Reworking a nanobody against a surface-adhesin E-like protein, one variant at a time

The site this nanobody has to cover asks for two kinds of chemistry at once. Part of it is greasy, with aliphatic and aromatic side chains that a binder can bury nonpolar groups against. Close by lie lysines, aspartates and glutamates, a short run of prolines, and strands and loops whose backbone offers hydrogen bonds. A binder must fill the greasy part without stranding a charge there, and meet the charged parts with partners of the right sign.

The target is the surface-adhesin protein E-like domain-containing protein from unclassified Cyanobacteriota. Every structure and every outcome described here was computed, not measured in a laboratory.

Target sequence: MARLTITALLTVTAVPTLWQLPSLSQATRYVSVGIDEFNKATVYLDRQSIKKTGQTSYKYTIFSSNQPITEKKERFEEDIVVNCNKMNSIVHLGSRLYDATGRLVKTDPPPGTQDVSSSSGSTTYRNANRIVCKRGR

Starting nanobody sequence: EVQLLESGGGLVQPGGSLRLSCAASGRTISFHFMAWFRQAPGKERELVSEISWMGSTKYADSVKGRFTISRDNSKNTLYLQMNSLKPEDTAVYYCNAGAGFSGRTYEYWGQGTLVTVSS

This is the structural model for those sequences.
Amino acid sequence: MARLTITALLTVTAVPTLWQLPSLSQATRYVSVGIDEFNKATVYLDRQSIKKTGQTSYKYTIFSSNQPITEKKERFEEDIVVNCNKMNSIVHLGSRLYDATGRLVKTDPPPGTQDVSSSSGSTTYRNANRIVCKRGR
Amino acid sequence: EVQLLESGGGLVQPGGSLRLSCAASGRTISFHFMAWFRQAPGKERELVSEISWMGSTKYADSVKGRFTISRDNSKNTLYLQMNSLKPEDTAVYYCNAGAGFSGRTYEYWGQGTLVTVSS
Repeated sequence: MARLTITALLTVTAVPTLWQLPSLSQATRYVSVGIDEFNKATVYLDRQSIKKTGQTSYKYTIFSSNQPITEKKERFEEDIVVNCNKMNSIVHLGSRLYDATGRLVKTDPPPGTQDVSSSSGSTTYRNANRIVCKRGR
Repeated sequence: EVQLLESGGGLVQPGGSLRLSCAASGRTISFHFMAWFRQAPGKERELVSEISWMGSTKYADSVKGRFTISRDNSKNTLYLQMNSLKPEDTAVYYCNAGAGFSGRTYEYWGQGTLVTVSS
């Protein structure tokens, strides 16, 4: 009689829980919009950060990181507003620095408005604006 | 307002060393990059070295192997270690810093510090 053992096994053979399924949000949430030439890192638009702030204006967050997007540790983030009727101008709302452990170590005040029509140096903002402003259609 | 203040310039013999420092005022802004430029008499200002917030560096060919850029992000301070100095390194050295992914969206310049390399 002994055996009882154990176990039964049951069946719930380890049905994968929801947390084991591939996440749809990582592949569709963060979109590459350019290269941070100074840090040799990819700049991403956070598509879940896009928020309408006016009739033709949207706020969004971009960031660069030299680590895998799933870790999101050391990074430099910026909050931006674009008016989709004037896509060559953005307003910086401020930025945040995170250290290698992912801790917020500094929040910078808004530096103001920038003209992003130049092809060099401003490509990340133009690419982000193109994505953000197509959502408003 | 952001202010950059250079120090460490001076007169040095060929083959000598100097260490430049640039202190950024306050903790009000985090620079995406910081850089050293120099301007010799009669020449255009040229990039000497730059360093990003995450530590990526770039050097002018004329200074590679002799100069080392570094930064302390917690103090908003930039350094340039200059070794094996040559008369051609004589110039006013300027601290430069900027914010934003465009590289030069909000750009700041120091007043400069003179380095003279003379035999």

Residues are numbered sequentially along each chain as shown, not by an antibody scheme. In the starting design, the binder's third loop (CDR3) placed F101 among the target's V43, I62, F63 and F76, while Y106 lay against H92 and P111. The first loop (CDR1) ran along K106 and D108, with F33 against the target's F38. The second (CDR2) put W53 on E74 and L97, and S52 and M54 near N39. Each variant below was built on the running best, which at first was this starting design.

The first mutation was F101R, in CDR3. F101 packed on D36, V43, I62, F63, S64, F76, E78 and Y125 of the target, and its backbone hydrogen-bonded to Y125. The modelled interface deteriorated, and the starting design remained the running best. No reliable placement emerged for R101, so its contacts are unknown. A likely reason is that a charged side chain is costly to bury among so many nonpolar ones, even with acids nearby.

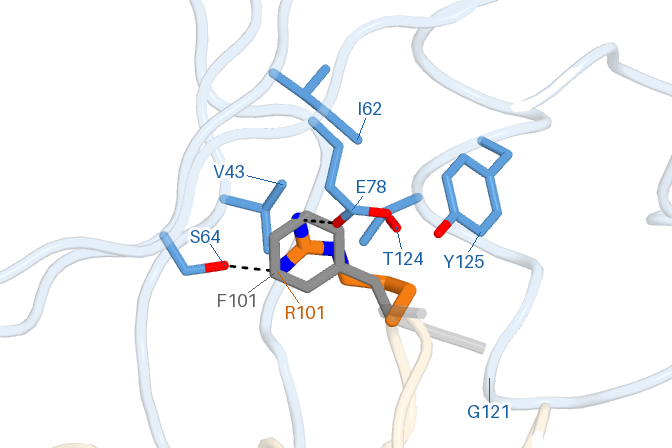
Close-up of F101R, with the old side chain in gray, the new one in orange and target residues including V43, I62, E78 and Y125 in blue. Only one of the repeated predictions is pictured each time, with dashes for its possible hydrogen bonds; some don't hold up in repeat predictions, and the text doesn't count them.

Next came Y106V, further along CDR3. Y106 packed on H92 and P111, and its side chain hydrogen-bonded to the backbone of P111 and G112. The variant was predicted to bind about as tightly as before, so the running best did not change. V106 made only slight contact with H92 and Q114. Elsewhere S102 gained packing on G121, while H32 lost its hydrogen bond to N39 and S52 its packing there. The contacts do not explain why losing the tyrosine cost so little.

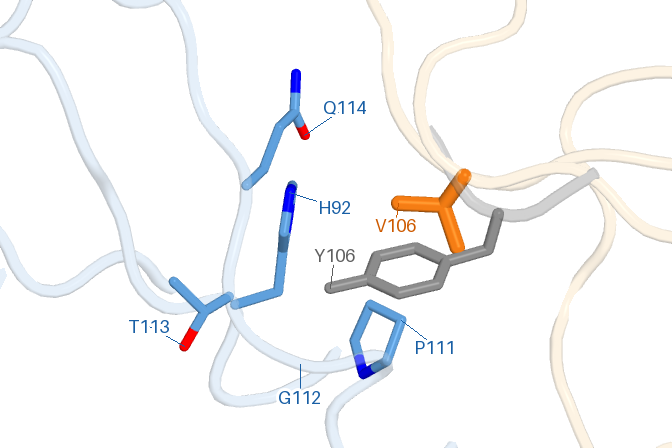
Close-up of Y106V, with target residues H92, P111, G112, T113 and Q114.

G103L altered a CDR3 glycine that only grazed the target's F38. The variant came out behind in the prediction and was not carried forward. The model could not place L103 with confidence. Perhaps the loop had no room for a side chain at this point, where glycine has none.

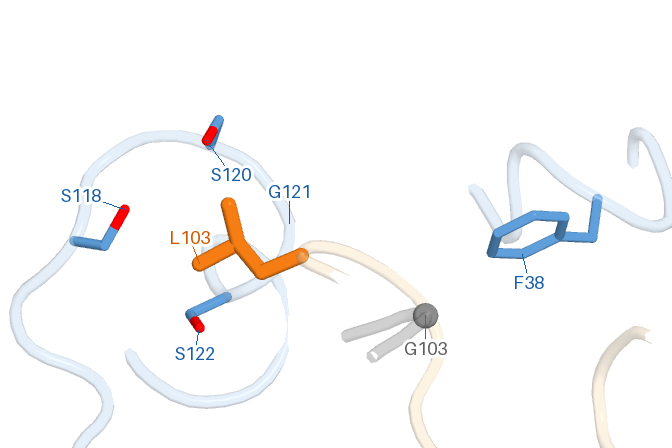
Close-up of G103L, laid onto the earlier design's pose, with target residues F38, S118, S120, G121 and S122.

Y106D returned to the tyrosine that lay on H92 and P111 and bonded to the backbone of P111 and G112. This time the mutation was predicted to weaken binding, and the running best stood. D106 had no dependable pose. An aspartate is small and charged, so it was probably a poor substitute for a large aromatic ring resting on a proline; the uncharged valine had been tolerated.

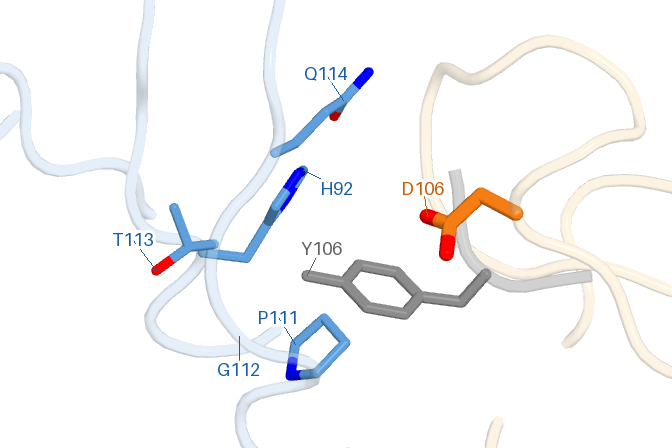
Close-up of Y106D, laid onto the earlier design's pose, with target residues H92, P111, G112, T113 and Q114.

G55L changed a CDR2 glycine with no lasting contact to the target. The prediction hardly moved, and the variant was not adopted. L55 found no lasting contact either, which fits the flat result. Some neighbors did shift: H32 lost packing on D36, S52 lost packing on N39, and M54 lost its backbone hydrogen bond to N39.

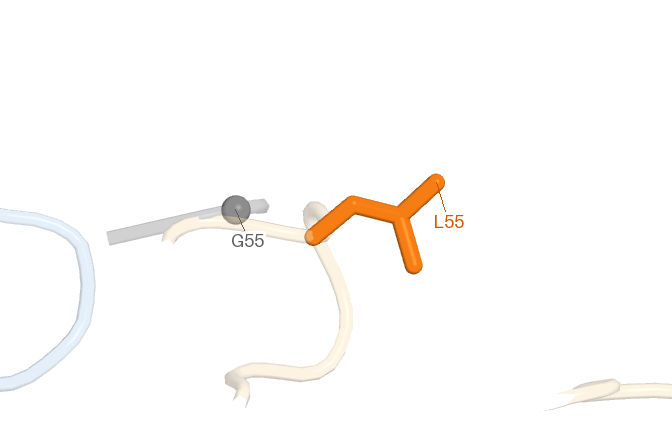
Close-up of G55L, where no target residue is close enough to be drawn.

The next variant combined S52E+S102Y+G103R. S52 packed on F38 and N39 and hydrogen-bonded to N39 and to the backbone of F38; S102 hydrogen-bonded to Q114; G103 lightly touched F38. Together the three were expected to hurt binding, and the running best was kept. None of the new side chains could be placed reliably. All three are much larger than what they replaced, so crowding is a fair guess, but the result cannot be divided among them.

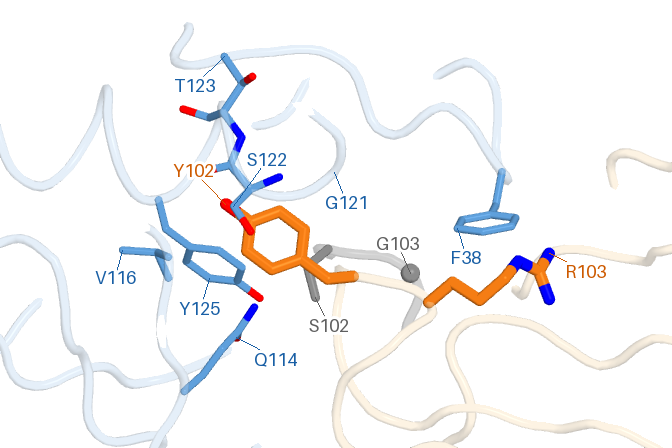
Close-up of S102Y and G103R, laid onto the earlier design's pose, with target residues including F38, Q114, G121, S122 and Y125.

S56Y then changed a CDR2 serine that made only faint contact with F38, N39 and K40. The modelled interface improved, and this variant became the running best. Y56 packed on N39 and K40 and hydrogen-bonded to N66. The gain came despite losses at H32, which gave up its packing on D36 and F38 and its hydrogen bond to N39. The likeliest reason is reach: a larger side chain covered target surface that serine had left mostly bare.

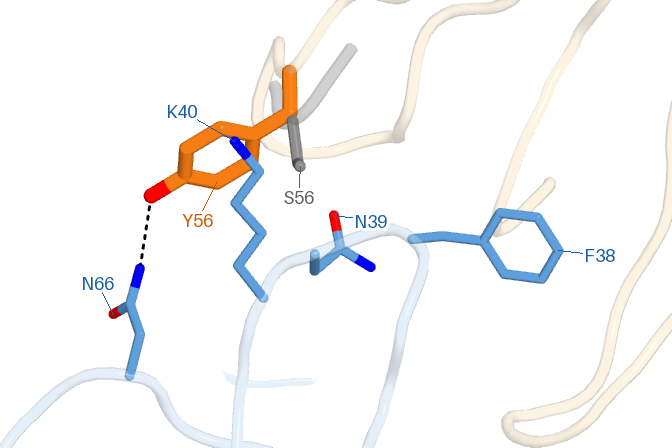
Close-up of S56Y, with target residues F38, N39, K40 and N66.

On that background came R27K+I29L+Y56W. R27 lightly touched P109, P110 and P111, I29 lightly touched K106, D108 and P109, and Y56 made the contacts just described. The prediction was far weaker binding, so the S56Y design stayed in place. No trustworthy pose was found for any of the three replacements. Each is a fairly conservative swap, and with no contacts to read, the size of the drop remains unexplained.

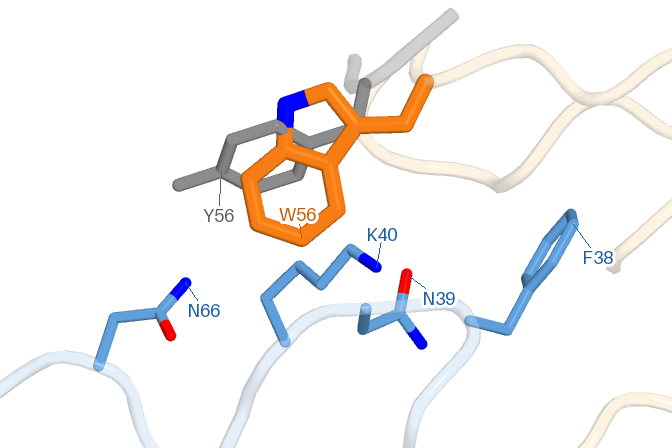
Close-up of Y56W, with target residues F38, N39, K40 and N66.

S30N+Y56L+F101I touched all three loops. S30 packed on F76 and hydrogen-bonded to D108 through both side chain and backbone; Y56 packed on N39 and K40 and bonded to N66; F101 filled the greasy pocket and kept its backbone bond to Y125. The triple variant came out ahead in the prediction and was carried forward. N30 packed on F76, K106 and D108, hydrogen-bonded to K106, and kept its backbone bond to D108. L56 still packed on N39 and K40 but lost the bond to N66. I101 held V43, I62, F63, S64, F76 and E78, with backbone bonds to both E78 and Y125. H32 regained its contacts with D36, F38 and N39, while S52 and M54 lost some of theirs. Isoleucine, unlike arginine, is nonpolar and so suits the pocket, but no variant separated the three mutations, and the credit is shared.

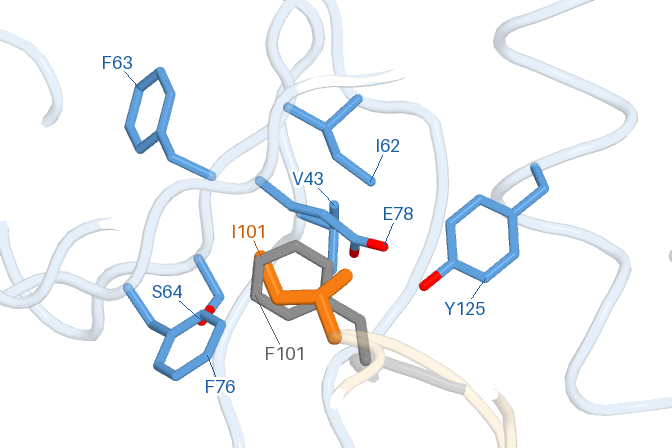
Close-up of F101I, with target residues V43, I62, F63, S64, F76, E78 and Y125.

A99R sat near the start of CDR3, where A99 only skimmed F76 and H92. It was predicted to strengthen binding and became the new running best. R99 packed on H92 and formed salt bridges with D108 and D115. Around it, N30 gained a hydrogen bond to the backbone of S95 but lost its bond to K106, I101 regained packing on D36, and Y106 gained packing on S117 while losing a backbone bond to Q114. T105 also lost its packing on Q114. The probable reason is simple: a positive charge now faced two negative ones.

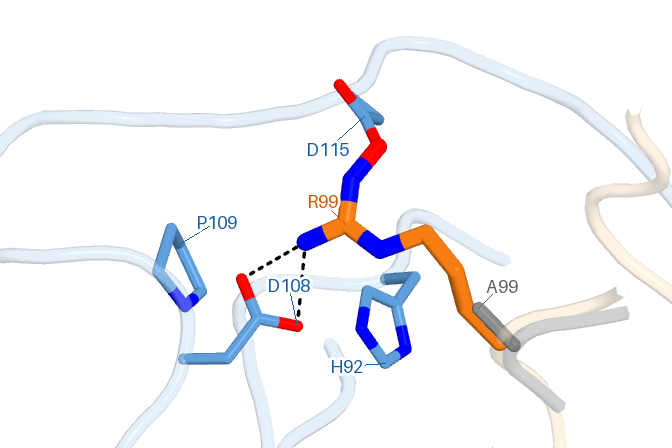
Close-up of A99R, with target residues H92, D108, P109 and D115.

T28S+L56D+R104H followed. T28 made slight contact with K106 and D108, L56 packed on N39, and R104 packed on F38. The modelled interface deteriorated badly, and the A99R design was retained. All three new side chains lacked a confident placement. The leucine's nonpolar surface and the arginine's long side chain were both given up, and either loss might matter, but nothing here tells them apart.

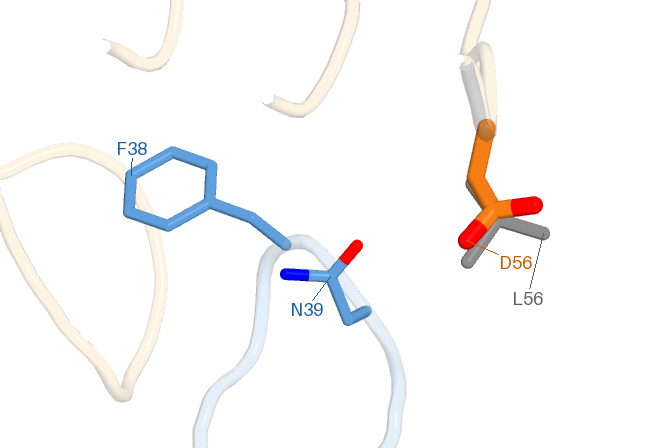
Close-up of L56D, laid onto the earlier design's pose, with target residues F38 and N39.

F33K altered a single CDR1 residue, the phenylalanine packed on the target's F38. The variant was predicted to bind far more weakly, and it was dropped. K33 could not be placed with any certainty. Lysine is neither aromatic nor neutral, so it probably could not replace the nonpolar packing between the two phenylalanines.

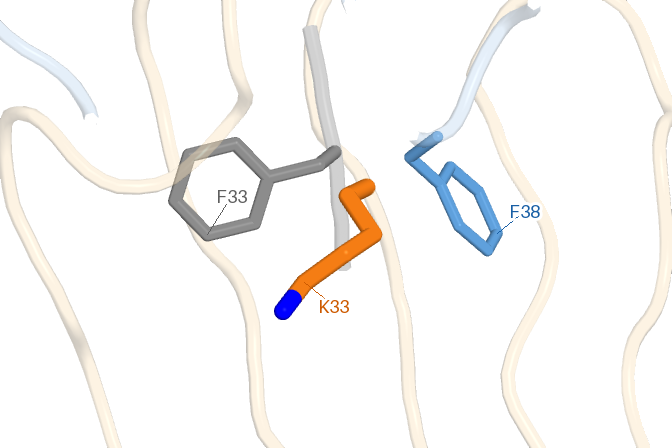
Close-up of F33K, with target residue F38.

G103S went back to the CDR3 glycine, whose backbone now hydrogen-bonded to E37. It fell behind the running best in the prediction and was not kept. S103 brushed F38, S122 and Y125, but the backbone bond to E37 was gone, as was the bond between the binder's Y108 and D115. M54 did gain packing on N66. Even a small side chain seemed unwelcome here, which fits a loop with little space to spare.

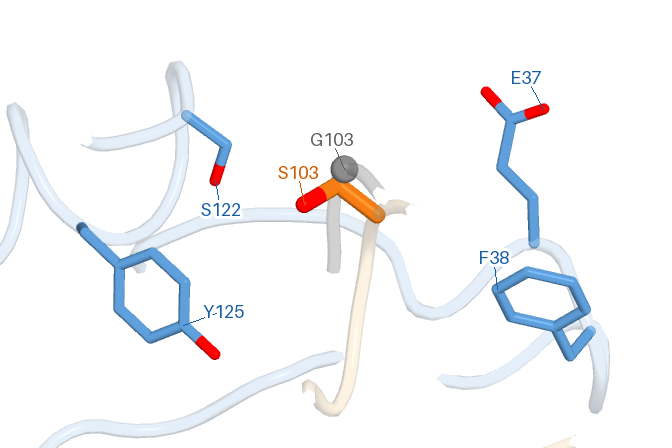
Close-up of G103S, with target residues E37, F38, S122 and Y125.

W53Q replaced the CDR2 tryptophan, which packed on E74, R75, F76 and L97. A much weaker binder was predicted, and the running best held. Q53 kept only F76. M54 picked up packing on R75, but N30 lost its packing on D108 and its hydrogen bonds to S95, both to the side chain and to the backbone. Glutamine is smaller and polar, so it most likely could not cover the surface that the broad aromatic ring had covered.

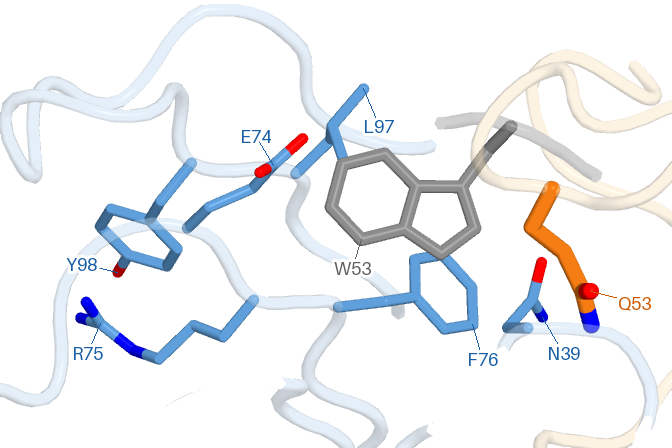
Close-up of W53Q, with target residues N39, E74, R75, F76, L97 and Y98.

T105L changed a CDR3 threonine that packed on Y125 and hydrogen-bonded to it. Binding was predicted to weaken, and the mutation was left behind. L105 packed on Q114 and Y125 without the hydrogen bond, which a leucine side chain cannot make. R99 gained a bond to the backbone of P109 and packing on P111, and Y106 also gained packing on P111, but N30 lost its packing on F76 and its bonds to S95. The lost polar contacts may have outweighed the extra packing.

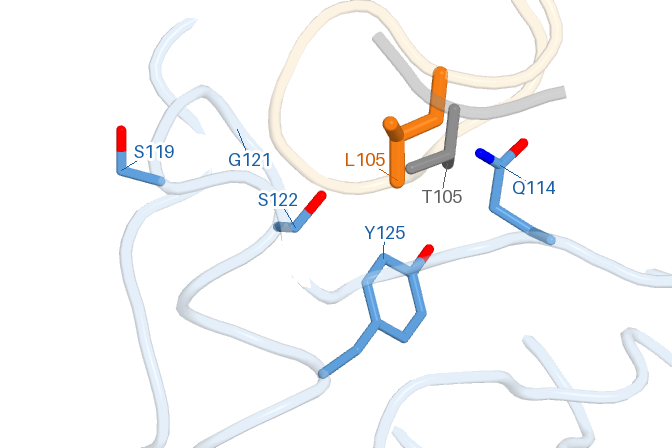
Close-up of T105L, with target residues Q114, S119, G121, S122 and Y125.

F33L+S52F+R99Q struck three contact residues together. F33 packed on F38; S52 packed on F38 and hydrogen-bonded to N39; R99 packed on H92 and held its salt bridges to D108 and D115. The combination was expected to hurt binding severely, and it was not adopted. No new side chain had a reliable pose. Glutamine is neutral and cannot form a salt bridge, which may account for part of the drop, though the other two mutations cannot be excluded.

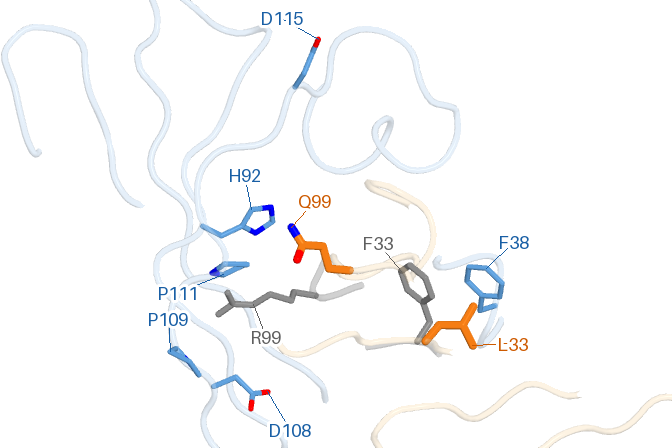
Close-up of R99Q and F33L, with target residues F38, H92, D108, P109, P111 and D115.

T28D returned to CDR1, where T28 still made only slight contact with K106 and D108. The modelled interface improved again, and this variant took over as the running best. D28 formed a salt bridge with K106, R27 gained packing on P109, and M54 gained packing on N66. The likely reason is opposite charge: the new acid had a lysine to pair with, and that seems to have outweighed having D108 nearby.

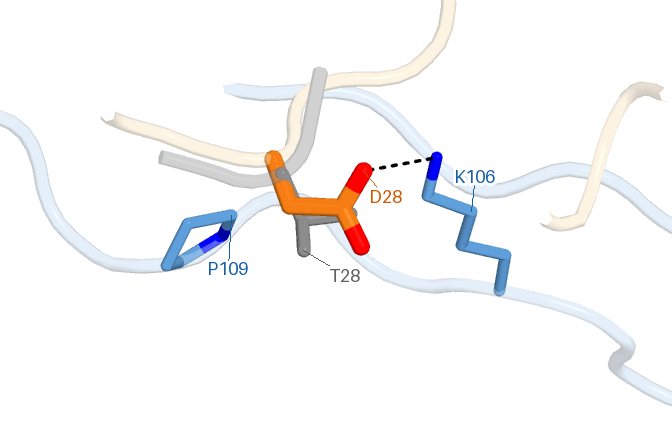
Close-up of T28D, with target residues K106 and P109.

R27V+I29K+G100Q was tried on this design. R27 packed on P109 and formed a salt bridge with D115; I29 packed on P109 and made a backbone hydrogen bond to K106; G100 barely met E78 and Y125. The prediction worsened greatly, and the T28D design was kept. None of the replacements could be placed confidently. Valine cannot form the salt bridge to D115, and a lysine at 29 would bring a positive charge near K106, but the three effects were not separated.

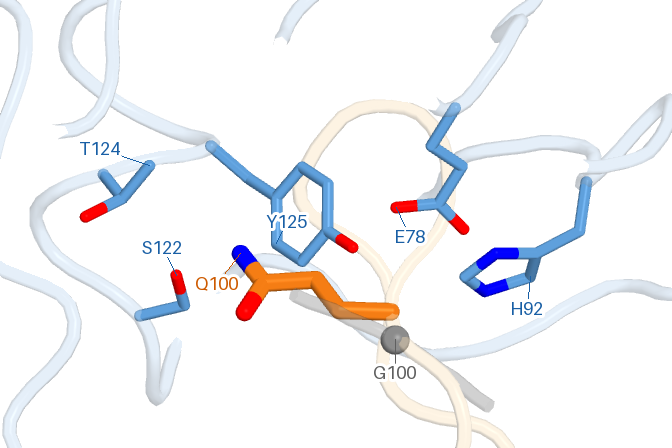
Close-up of G100Q, laid onto the earlier design's pose, with target residues E78, H92, S122, T124 and Y125.

The overall best was therefore the T28D variant, which carries T28D, S30N, S56L, A99R and F101I relative to the start. It is predicted to bind far more tightly than the starting design, and its modelled interface is a confident one.

Final nanobody sequence: EVQLLESGGGLVQPGGSLRLSCAASGRDINFHFMAWFRQAPGKERELVSEISWMGLTKYADSVKGRFTISRDNSKNTLYLQMNSLKPEDTAVYYCNAGRGISGRTYEYWGQGTLVTVSS

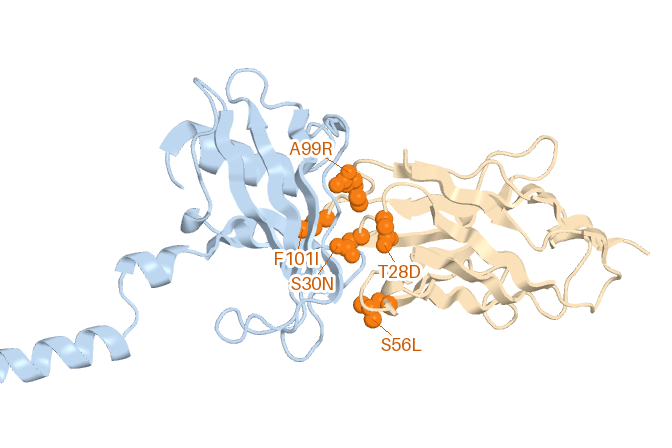
The whole final complex, with the target in pale blue, the binder in pale orange and the side chains that differ from the start as orange spheres.

What does this target want from a binder? In the greasy pocket of V43, I62, F63 and F76, the predictions favor a nonpolar side chain at 101. Phenylalanine and isoleucine both served, though isoleucine came in with two other mutations, while arginine alone was predicted to be worse. Against F38, the phenylalanine at 33 is best left alone: lysine was strongly disfavored, and leucine failed in company. At 53, the broad tryptophan over E74, R75, F76 and L97 is worth keeping, since glutamine cost a great deal.

The charged patch rewards matched signs. An arginine at 99 facing D108 and D115, and an aspartate at 28 facing K106, each improved the prediction on its own. The arginine at 27, which pairs with D115, probably deserves keeping too, though it was only changed alongside other residues. N30, with its hydrogen bonds to S95 and K106, belongs to the final interface, but its own share of the gain is unknown.

At 56, a side chain large enough to pack on N39 and K40 looks useful. Tyrosine beat serine on its own, and leucine was kept as part of a triple, whereas tryptophan and aspartate appeared only in combinations that failed. Threonine at 105 was favored over leucine. Position 106 is more forgiving: valine matched tyrosine, but aspartate did not.

The things to avoid are a side chain at 103, where leucine and serine each hurt and glycine remains the safe choice, and a charge placed without an opposite partner. Position 55 makes no contact and offers little to gain. Where mutations failed together, as at 29, 52, 100, 102 and 104, the predictions favor leaving the original residue in place until each change has been tested alone.